Interviewer: What is the target?

Designer: It is the thiosulfate sulfurtransferase GlpE from an unclassified Bacteroidota bacterium, or possibly one domain of it.

Interviewer: The target sequence is: MIKHLVSVLLILLTIHSASMSQESVPVAKNVNAAEFAKLIASKAGIILDVRTAPEVKKGAIANSVNIDFFADDFAAQISKLDKNKPVYVYCASGGRSGEAMEMMSKLGFKTIYNLEGGYSAWLKMHPAK

The starting nanobody is: QVQLQESGGGLVQAGGSLRLSCAVSGITIPIDFMYWYRQAPGKQRELVAIISIDGIAKYADSAKGRFTISRDNTKNTVYLQMDNLKPEDTAVYYCNAENDLGSYWGQGTQVTVSS

Folding the sequences together gives this model.
Amino acid sequence: MIKHLVSVLLILLTIHSASMSQESVPVAKNVNAAEFAKLIASKAGIILDVRTAPEVKKGAIANSVNIDFFADDFAAQISKLDKNKPVYVYCASGGRSGEAMEMMSKLGFKTIYNLEGGYSAWLKMHPAK
Amino acid sequence: QVQLQESGGGLVQAGGSLRLSCAVSGITIPIDFMYWYRQAPGKQRELVAIISIDGIAKYADSAKGRFTISRDNTKNTVYLQMDNLKPEDTAVYYCNAENDLGSYWGQGTQVTVSS
């Protein structure tokens, strides 16, 4: 009797919490290289490089995942990412990744940060050694 | 020094067409990507279209089916053919060119679409 009462109470609490879940305001925002570096240091989400393979071969932000913006199935590949985790997206100068951010927002991603000035801005802050 | 010169803007009635051009001079290595952006008063600048050095194009949703980006690599020139223009297309249109050395912007050309 006590075990069933506790289980029902836990189910009711989880149902009540789900029913009262707050709608979060999606975040889709350009950030500079210093802000981007702070955000990715948390390791809370995915660093997304939307450049071409030749561009990535010349250098990339550590631990980034590459999905080429020009791929025919780009939206399908993006849709496989966890939409509840932050995406830290960049390209060479911010154009392609800005468009990718708008697409991800329409696909239901909750939090997207675009690196303003792209990998070029990143390198100015993190020059090659 | 690298310079970008937009041309072809102006006033047009809704349903009309314009062709924008952007010529790039002073570039020392090939241009990997060429872009058109636009910015309406009180709005954020938005990407309209991008084209790779190999001629592969992508479009923002607002431009699909009405605008065509193309490039001439021998002239370092990008074009935007804009058809079936709407008042919502009224903006300053900016050209951008990108290579391994940097990203370069034009000064913009005004497009005004009257109803």
């Amino acid at each position: 009797m006590i075990k069933h009462l506790v289980s029902v109470l836990l189910i009711l609490l989880t149902i009540h919490s789900a029913s009262m879940s707050q709608e979060s305001v999606p975040v889709a925002k350009n950030v500079n290289a210093a802000e981007f570096a702070k955000l990715i240091a948390s390791k809370a989400g995915i660093i997304l490089d939307v450049r071409t393979a030749p561009e990535v071969k010349k250098g990339a932000i550590a631990n980034s995942v590459n999905i080429d913006f020009f791929a025919d199935d780009f939206a399908a590949q993006i849709s496989k990412l966890d939409k509840n985790k932050p995406v830290y997206v960049y390209c060479a100068s911010g154009g392609r990744s800005g468009e990718a951010m708008e697409m991800m927002s329409k696909l239901g991603f909750k939090t997207i940060y675009n690196l303003e000035g792209g990998y070029s801005a990143w390198l100015k802050m993190h020059p090659a050694k | 020094q690298v310079q970008l010169q937009e041309s072809g803007g102006g006033l047009v009635q809704a349903g009309g067409s314009l062709r924008l051009s952007c010529a790039v001079s002073g570039i020392t290595i090939p241009i990997d990507f060429m872009y058109w952006y636009r910015q309406a008063p009180g709005k954020q600048r938005e990407l309209v279209a991008i084209i790779s050095i190999d001629g592969i194009a992508k479009y923002a949703d607002s431009a699909k089916g009405r605008f065509t980006i193309s490039r001439d690599n021998t002239k370092n020139t990008v074009y935007l053919q804009m058809d079936n223009l709407k008042p919502e297309d009224t903006a300053v249109y900016y050209c951008n060119a990108e290579n391994d050395l940097g990203s370069y912007w034009g000064q913009g050309t005004q497009v005004t679409v009257s109803s």

Where is the site?

Designer: It spans the target's loop residues Thr52, Phe69, Phe70, Ala92 and Ser93, and helical Glu55, Lys58, Gly95, Arg96, Glu99, Ser120 and Lys124. Numbering runs sequentially along each chain, without an antibody scheme. All structures and binding effects here are computed predictions, not laboratory measurements.

Interviewer: With the starting nanobody as the reference, what does Phe33Val/Tyr35Leu do in CDR1?

Designer: Predicted affinity is about the same, so the reference stays. Val33 keeps the target's Phe70 and Arg96 but leaves Glu55, and Leu35 loses Gly95. The binder's Glu98 drops a backbone hydrogen bond to the target's Ser93, but its Asp32 gains a salt bridge to the target's Lys58, perhaps compensating.

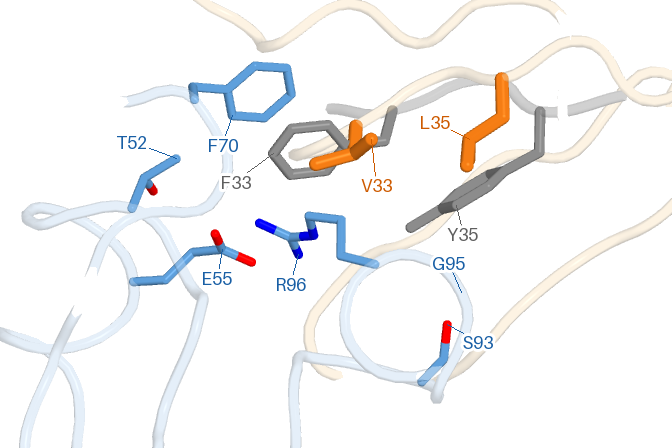
Phe33Val/Tyr35Leu near the target's Glu55, Phe70, Gly95 and Arg96, with old side chains gray, new ones orange and target residues blue. The close-ups each come from a single predicted structure, whose polar contacts are dashed; the text counts only contacts that most of the models share.

Interviewer: And Lys58Ile, in the binder's CDR2?

Designer: Predicted affinity falls, and the variant is dropped. The lysine lies against the target's Phe69 and Phe70 and hydrogen-bonds to the Phe69 backbone. Isoleucine yields no reliable pose; its short, branched side chain may lack the reach.

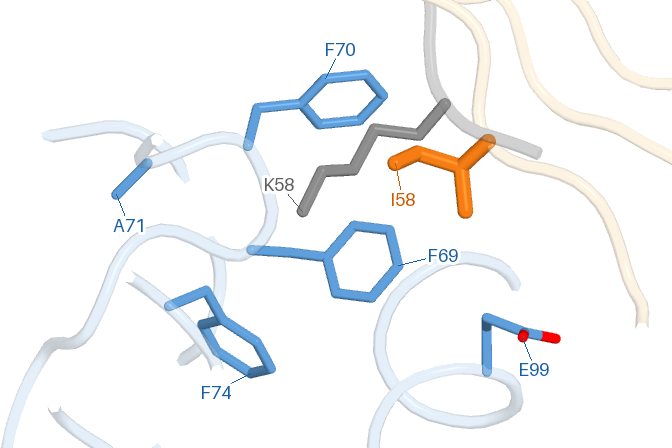
Lys58Ile beside the target's Phe69 and Phe70.

Interviewer: What about Tyr35Trp?

Designer: Predicted affinity is essentially unchanged, and the reference stands. Tyrosine touches the target's Gly95, while tryptophan also reaches Arg96 and Glu99. The larger ring apparently fits without adding any advantage.

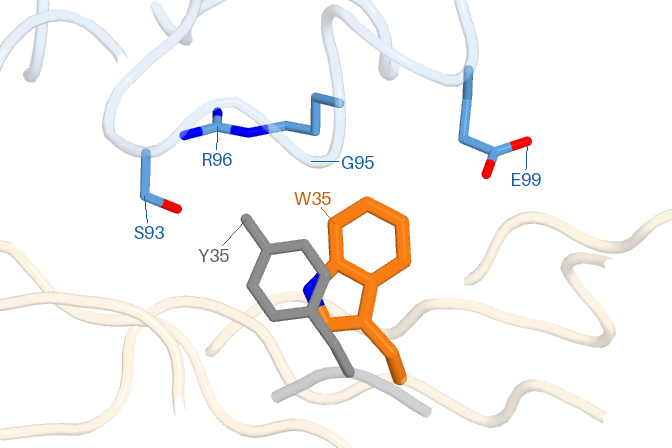
Tyr35Trp near the target's Gly95, Arg96 and Glu99.

Interviewer: How does Tyr35Leu/Glu98Ser fare?

Designer: Predicted affinity is much lower, with no dependable pose. Glu98, in CDR3, hydrogen-bonds to the target's Ser93 and forms a salt bridge with Arg96, whereas serine is short and uncharged. Since Leu35 is tolerated alongside Val33, losing the glutamate is the likelier cause.

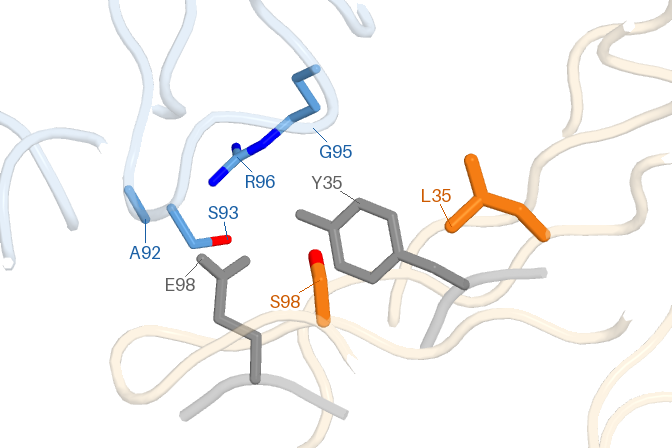
Tyr35Leu/Glu98Ser near the target's Ser93, Gly95 and Arg96.

Interviewer: And Ser52Arg/Glu98Tyr?

Designer: Predicted affinity falls. Arg52 in CDR2 rests on the target's Phe70, which serine only grazes. Tyr98 touches the target's Glu55 and Ala92 but gives up the bonds to Ser93 and Arg96. New hydrogen bonds from the binder's Tyr37 and Gln44 to the target's Gly95 and Asn30 apparently cannot make up the difference.

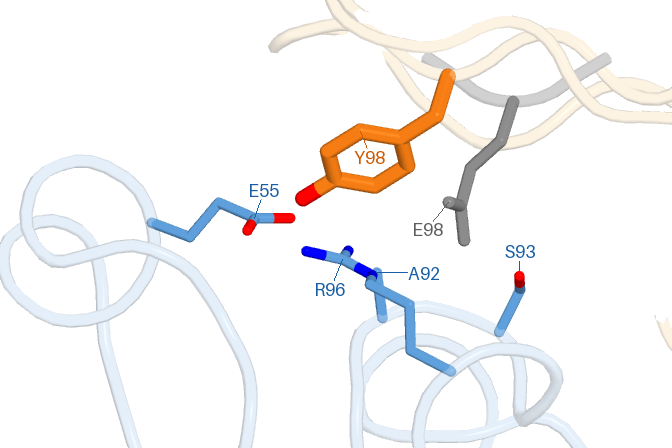
Glu98Tyr among the target's Glu55, Ala92, Ser93 and Arg96.

Interviewer: What happens with Ile56Leu/Lys58Trp in CDR2?

Designer: Predicted affinity rises, and this variant becomes the reference. Leu56 sits on the target's Phe70, as isoleucine does. Trp58 gives up lysine's hydrogen bond and Phe70 contact, lying against Phe69 and Glu99 instead. A broad ring may suit this aromatic patch, though either substitution could contribute.

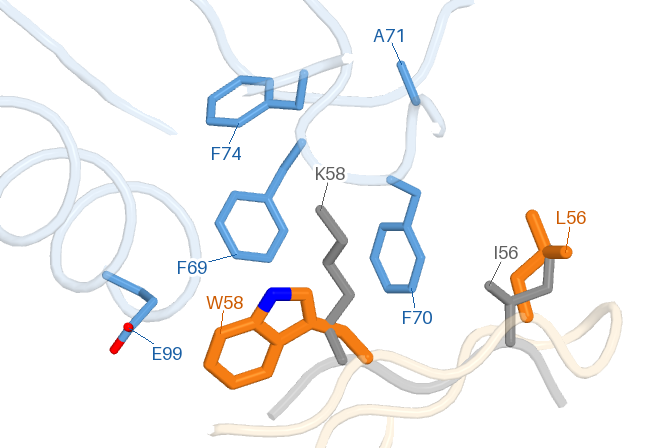
Ile56Leu/Lys58Trp beside the target's Phe69, Phe70 and Glu99.

Interviewer: From there, what does Ala57Thr/Trp58Lys do?

Designer: Predicted affinity is lower, so Trp58 stays. The binder's position 57 only brushes the target's Phe70 either way. Lysine hydrogen-bonds to the backbones of the target's Phe69 and Ala71 but loses Glu99. Ring packing may be worth more than those bonds, although threonine could share the blame.

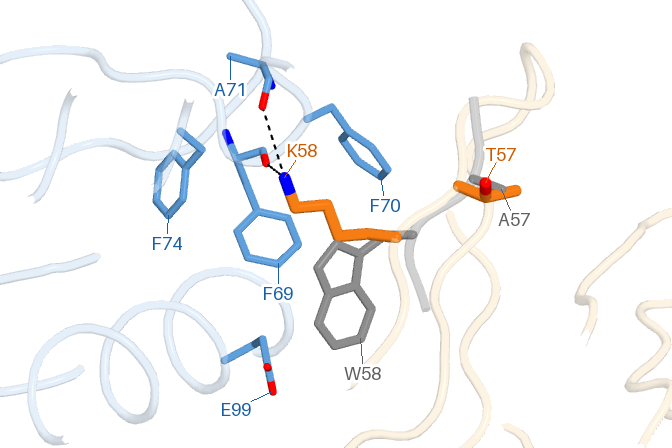
Ala57Thr/Trp58Lys near the target's Phe69, Ala71 and Glu99.

Interviewer: And Ser52Leu/Ser103Asn?

Designer: Predicted affinity falls sharply, and no convincing pose emerges. In the reference, Ser52 has no stable contact and Ser103, in CDR3, hardly meets the target's Ser93, so the contacts do not explain the loss.

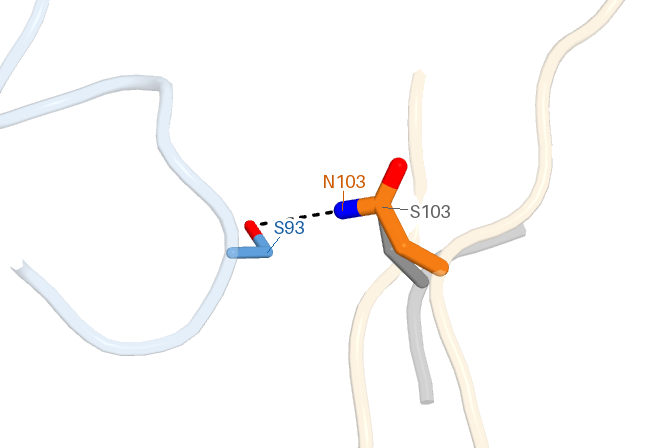
Ser103Asn beside the target's Ser93.

Interviewer: What about Tyr35Asp/Leu56Asp?

Designer: Predicted affinity is far lower, without a trustworthy pose. Tyr35 only skims the target's Gly95 and Arg96 in this reference, while Leu56 covers Phe70. Aspartate is a poor partner for a phenyl ring, and burying either new charge could be costly.

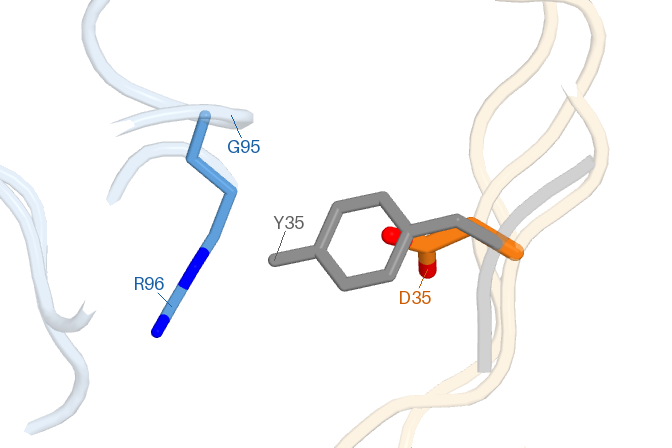
Tyr35Asp, overlaid on the reference pose, near the target's Gly95 and Arg96.

Interviewer: How about Phe33Glu/Tyr35Glu?

Designer: Here predicted affinity falls steeply, and the pose is uncertain. Phe33 nestles against the target's Thr52, Glu55, Phe70 and Arg96. Two glutamates remove aromatic surface and may be repelled by Glu55, despite the positive Arg96 nearby.

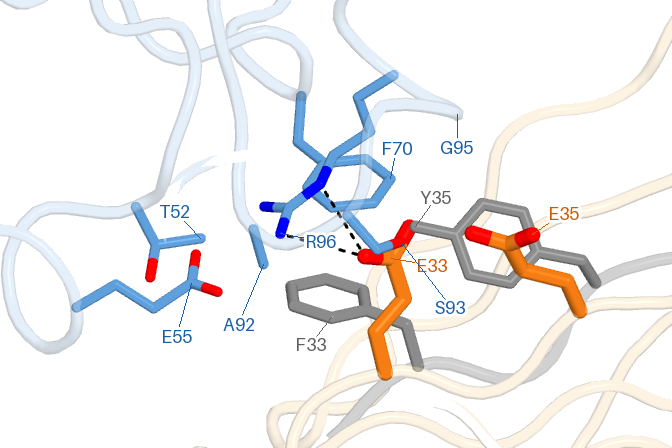
Phe33Glu/Tyr35Glu near the target's Glu55, Phe70 and Arg96.

Interviewer: And Phe33Tyr/Ser52Asp?

Designer: Predicted affinity is much lower, with no settled pose. Tyrosine adds a hydroxyl to the ring that meets the target's Phe70 and Arg96, and aspartate adds charge at a position with no steady contact. Either polar group might be hard to accommodate.

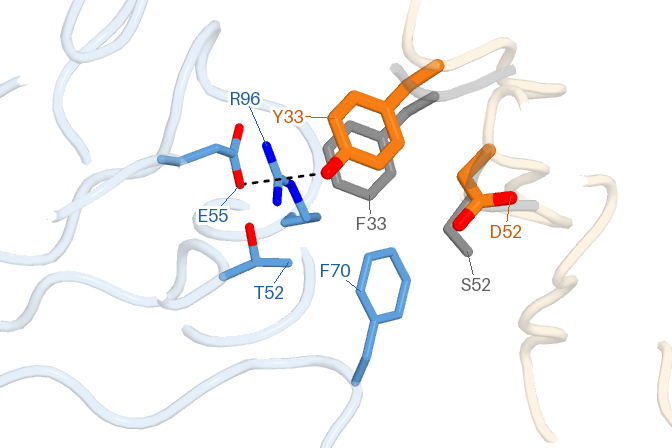
Phe33Tyr/Ser52Asp near the target's Thr52, Glu55, Phe70 and Arg96.

Interviewer: What does Phe33Tyr/Tyr35Val give?

Designer: A large fall in predicted affinity, again without a reliable pose. Tyr33 recurs, casting suspicion on its hydroxyl, but valine also removes the ring near the target's Gly95 and Arg96, so the cause stays open.

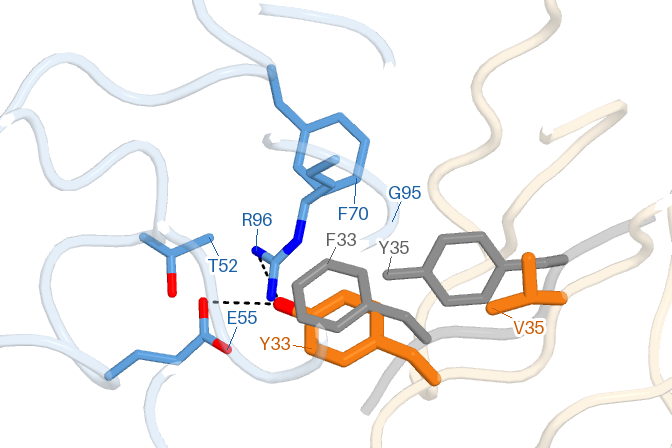
Phe33Tyr/Tyr35Val near the target's Phe70, Gly95 and Arg96.

Interviewer: And Tyr35Trp/Glu98Trp?

Designer: Predicted affinity falls a long way, and the pose is unresolved. Trp35 alone is neutral in the starting design, which points toward Trp98. It cannot replace glutamate's charged interactions with the target's Ser93 and Arg96, and two bulky rings may also crowd each other.

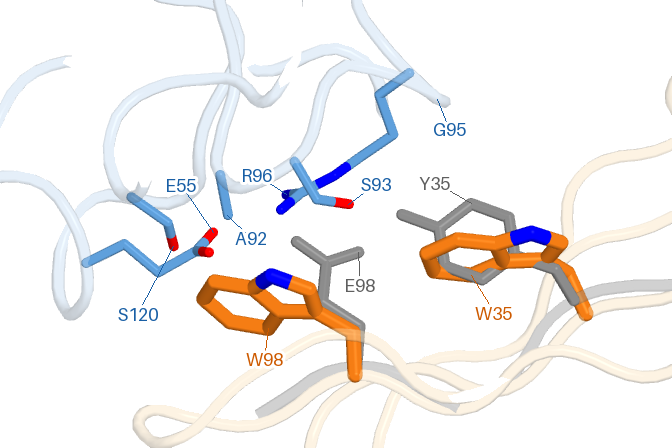
Tyr35Trp/Glu98Trp, overlaid on the reference pose, near the target's Ser93, Gly95 and Arg96.

Interviewer: What about Phe33Met?

Designer: Predicted affinity is higher, making this the new reference. Methionine keeps the target's Phe70 and Arg96 while letting go of Thr52 and Glu55. Its flexible, nonpolar chain may fit more comfortably than a rigid ring, even though it touches less.

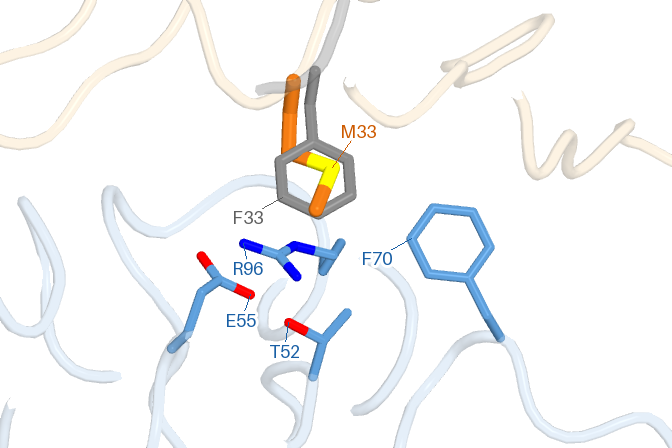
Phe33Met among the target's Thr52, Glu55, Phe70 and Arg96.

Interviewer: How does Tyr35Val/Asn99Leu compare?

Designer: Its predicted affinity is far lower. Val35 loses the target's Gly95, and position 99 in CDR3 only grazes the target's Ser120 either way. The binder's Ile50 trades the target's Phe69 for Arg96, its Leu47 reaches Gly95, and its Asp32 pairs with the target's Lys58. This suggests a less favorable seating, attributable to either substitution.

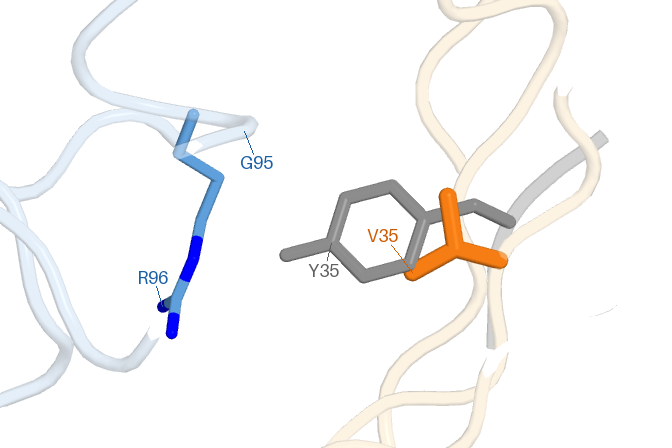
Tyr35Val beside the target's Gly95 and Arg96.

Interviewer: And Tyr35Arg?

Designer: Predicted affinity falls heavily, leaving no credible pose. Tyrosine rests on the target's Gly95. Arginine would put positive charge beside the target's Arg96, so repulsion or the cost of burying it is a plausible cause.

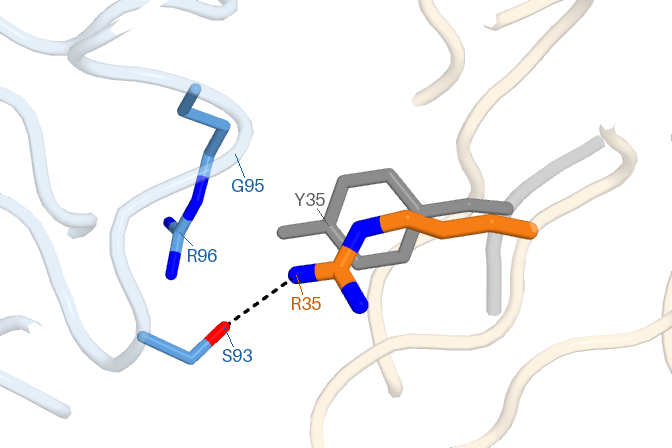
Tyr35Arg near the target's Ser93, Gly95 and Arg96.

Interviewer: What happens with Asp32Gln/Ile50Val?

Designer: Predicted affinity rises, and both substitutions enter the reference. Asp32 in CDR1 sits near the target's like-charged Glu55, whereas neutral glutamine makes no lasting contact. Val50 in CDR2 keeps the target's Phe70 but releases Phe69, and the binder's Tyr35 gains Arg96. Relieved repulsion, a better fit or both may be responsible.

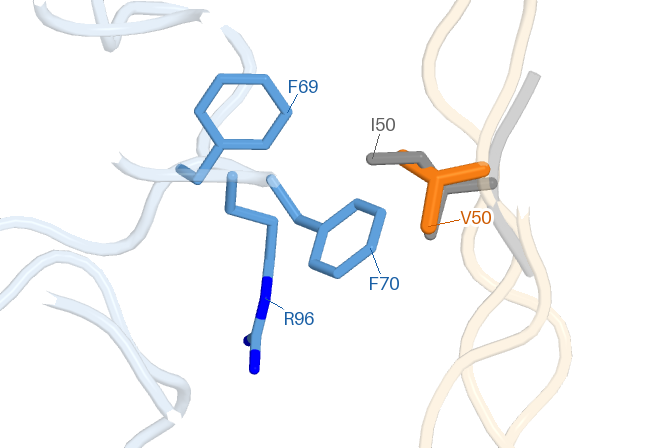
Ile50Val near the target's Phe69, Phe70 and Arg96.

Interviewer: And Val50Thr/Leu56Met?

Designer: Predicted affinity is much lower, so the reference holds. Both positions still touch the target's Phe70. However, the binder's Tyr35 swaps its packing on Gly95 and Arg96 for a hydrogen bond to Arg96, and its framework Leu47 loses the target's Glu99. Threonine's polarity or methionine's shape may disturb the fit.

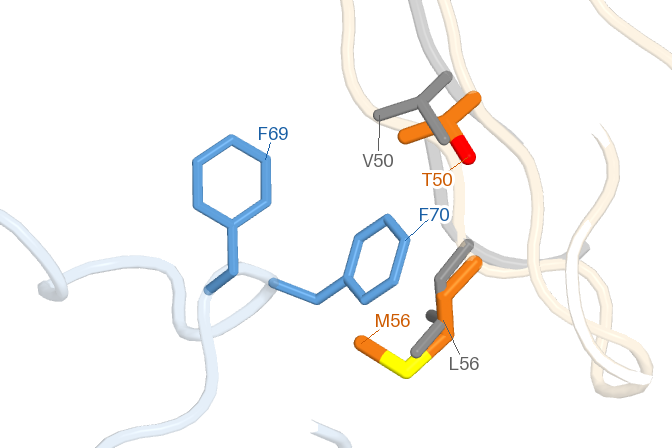
Val50Thr/Leu56Met beside the target's Phe69 and Phe70.

Interviewer: Which design comes out best overall?

Designer: The one carrying Asp32Gln/Phe33Met/Ile50Val/Ile56Leu/Lys58Trp. Its predicted affinity is far higher than the starting nanobody's, and its interface is modelled with confidence.

Its sequence is: QVQLQESGGGLVQAGGSLRLSCAVSGITIPIQMMYWYRQAPGKQRELVAVISIDGLAWYADSAKGRFTISRDNTKNTVYLQMDNLKPEDTAVYYCNAENDLGSYWGQGTQVTVSS

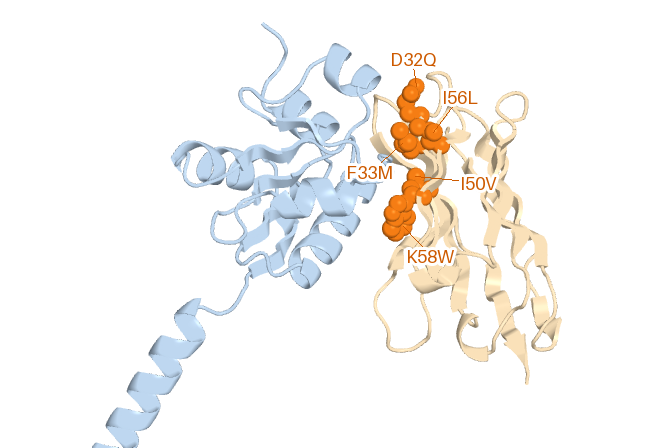
The whole final complex, with the target pale blue, the binder pale orange and side chains that differ from the start as orange spheres.

Interviewer: So what does this target want from a binder?

Designer: The predictions favor a largely nonpolar cover for the target's Phe69 and Phe70. The binder supplies flexible Met33, aliphatic Val50 and Leu56, small Ser52, and the broad ring of Trp58, which joins Leu47 against the target's Glu99. Binder position 35 suits an uncharged aromatic ring over the target's Gly95 and Arg96.

In CDR3, the predictions favor Glu98, bonded to the target's Ser93 and Arg96; every variant replacing it has lower predicted affinity, though each carries a second substitution. The binder's Asp100, never varied, forms a salt bridge with the target's Lys58 and a backbone hydrogen bond to Ser120. A neutral residue at binder position 32 may help near the target's Glu55.

The clearest things to avoid are arginine at binder position 35 and isoleucine at 58. Paired substitutions also argue against acids at 33, 35 or 56, tyrosine at 33, valine at 35, threonine at 50 and larger residues at 52. Extra contacts alone do not guarantee higher predicted affinity.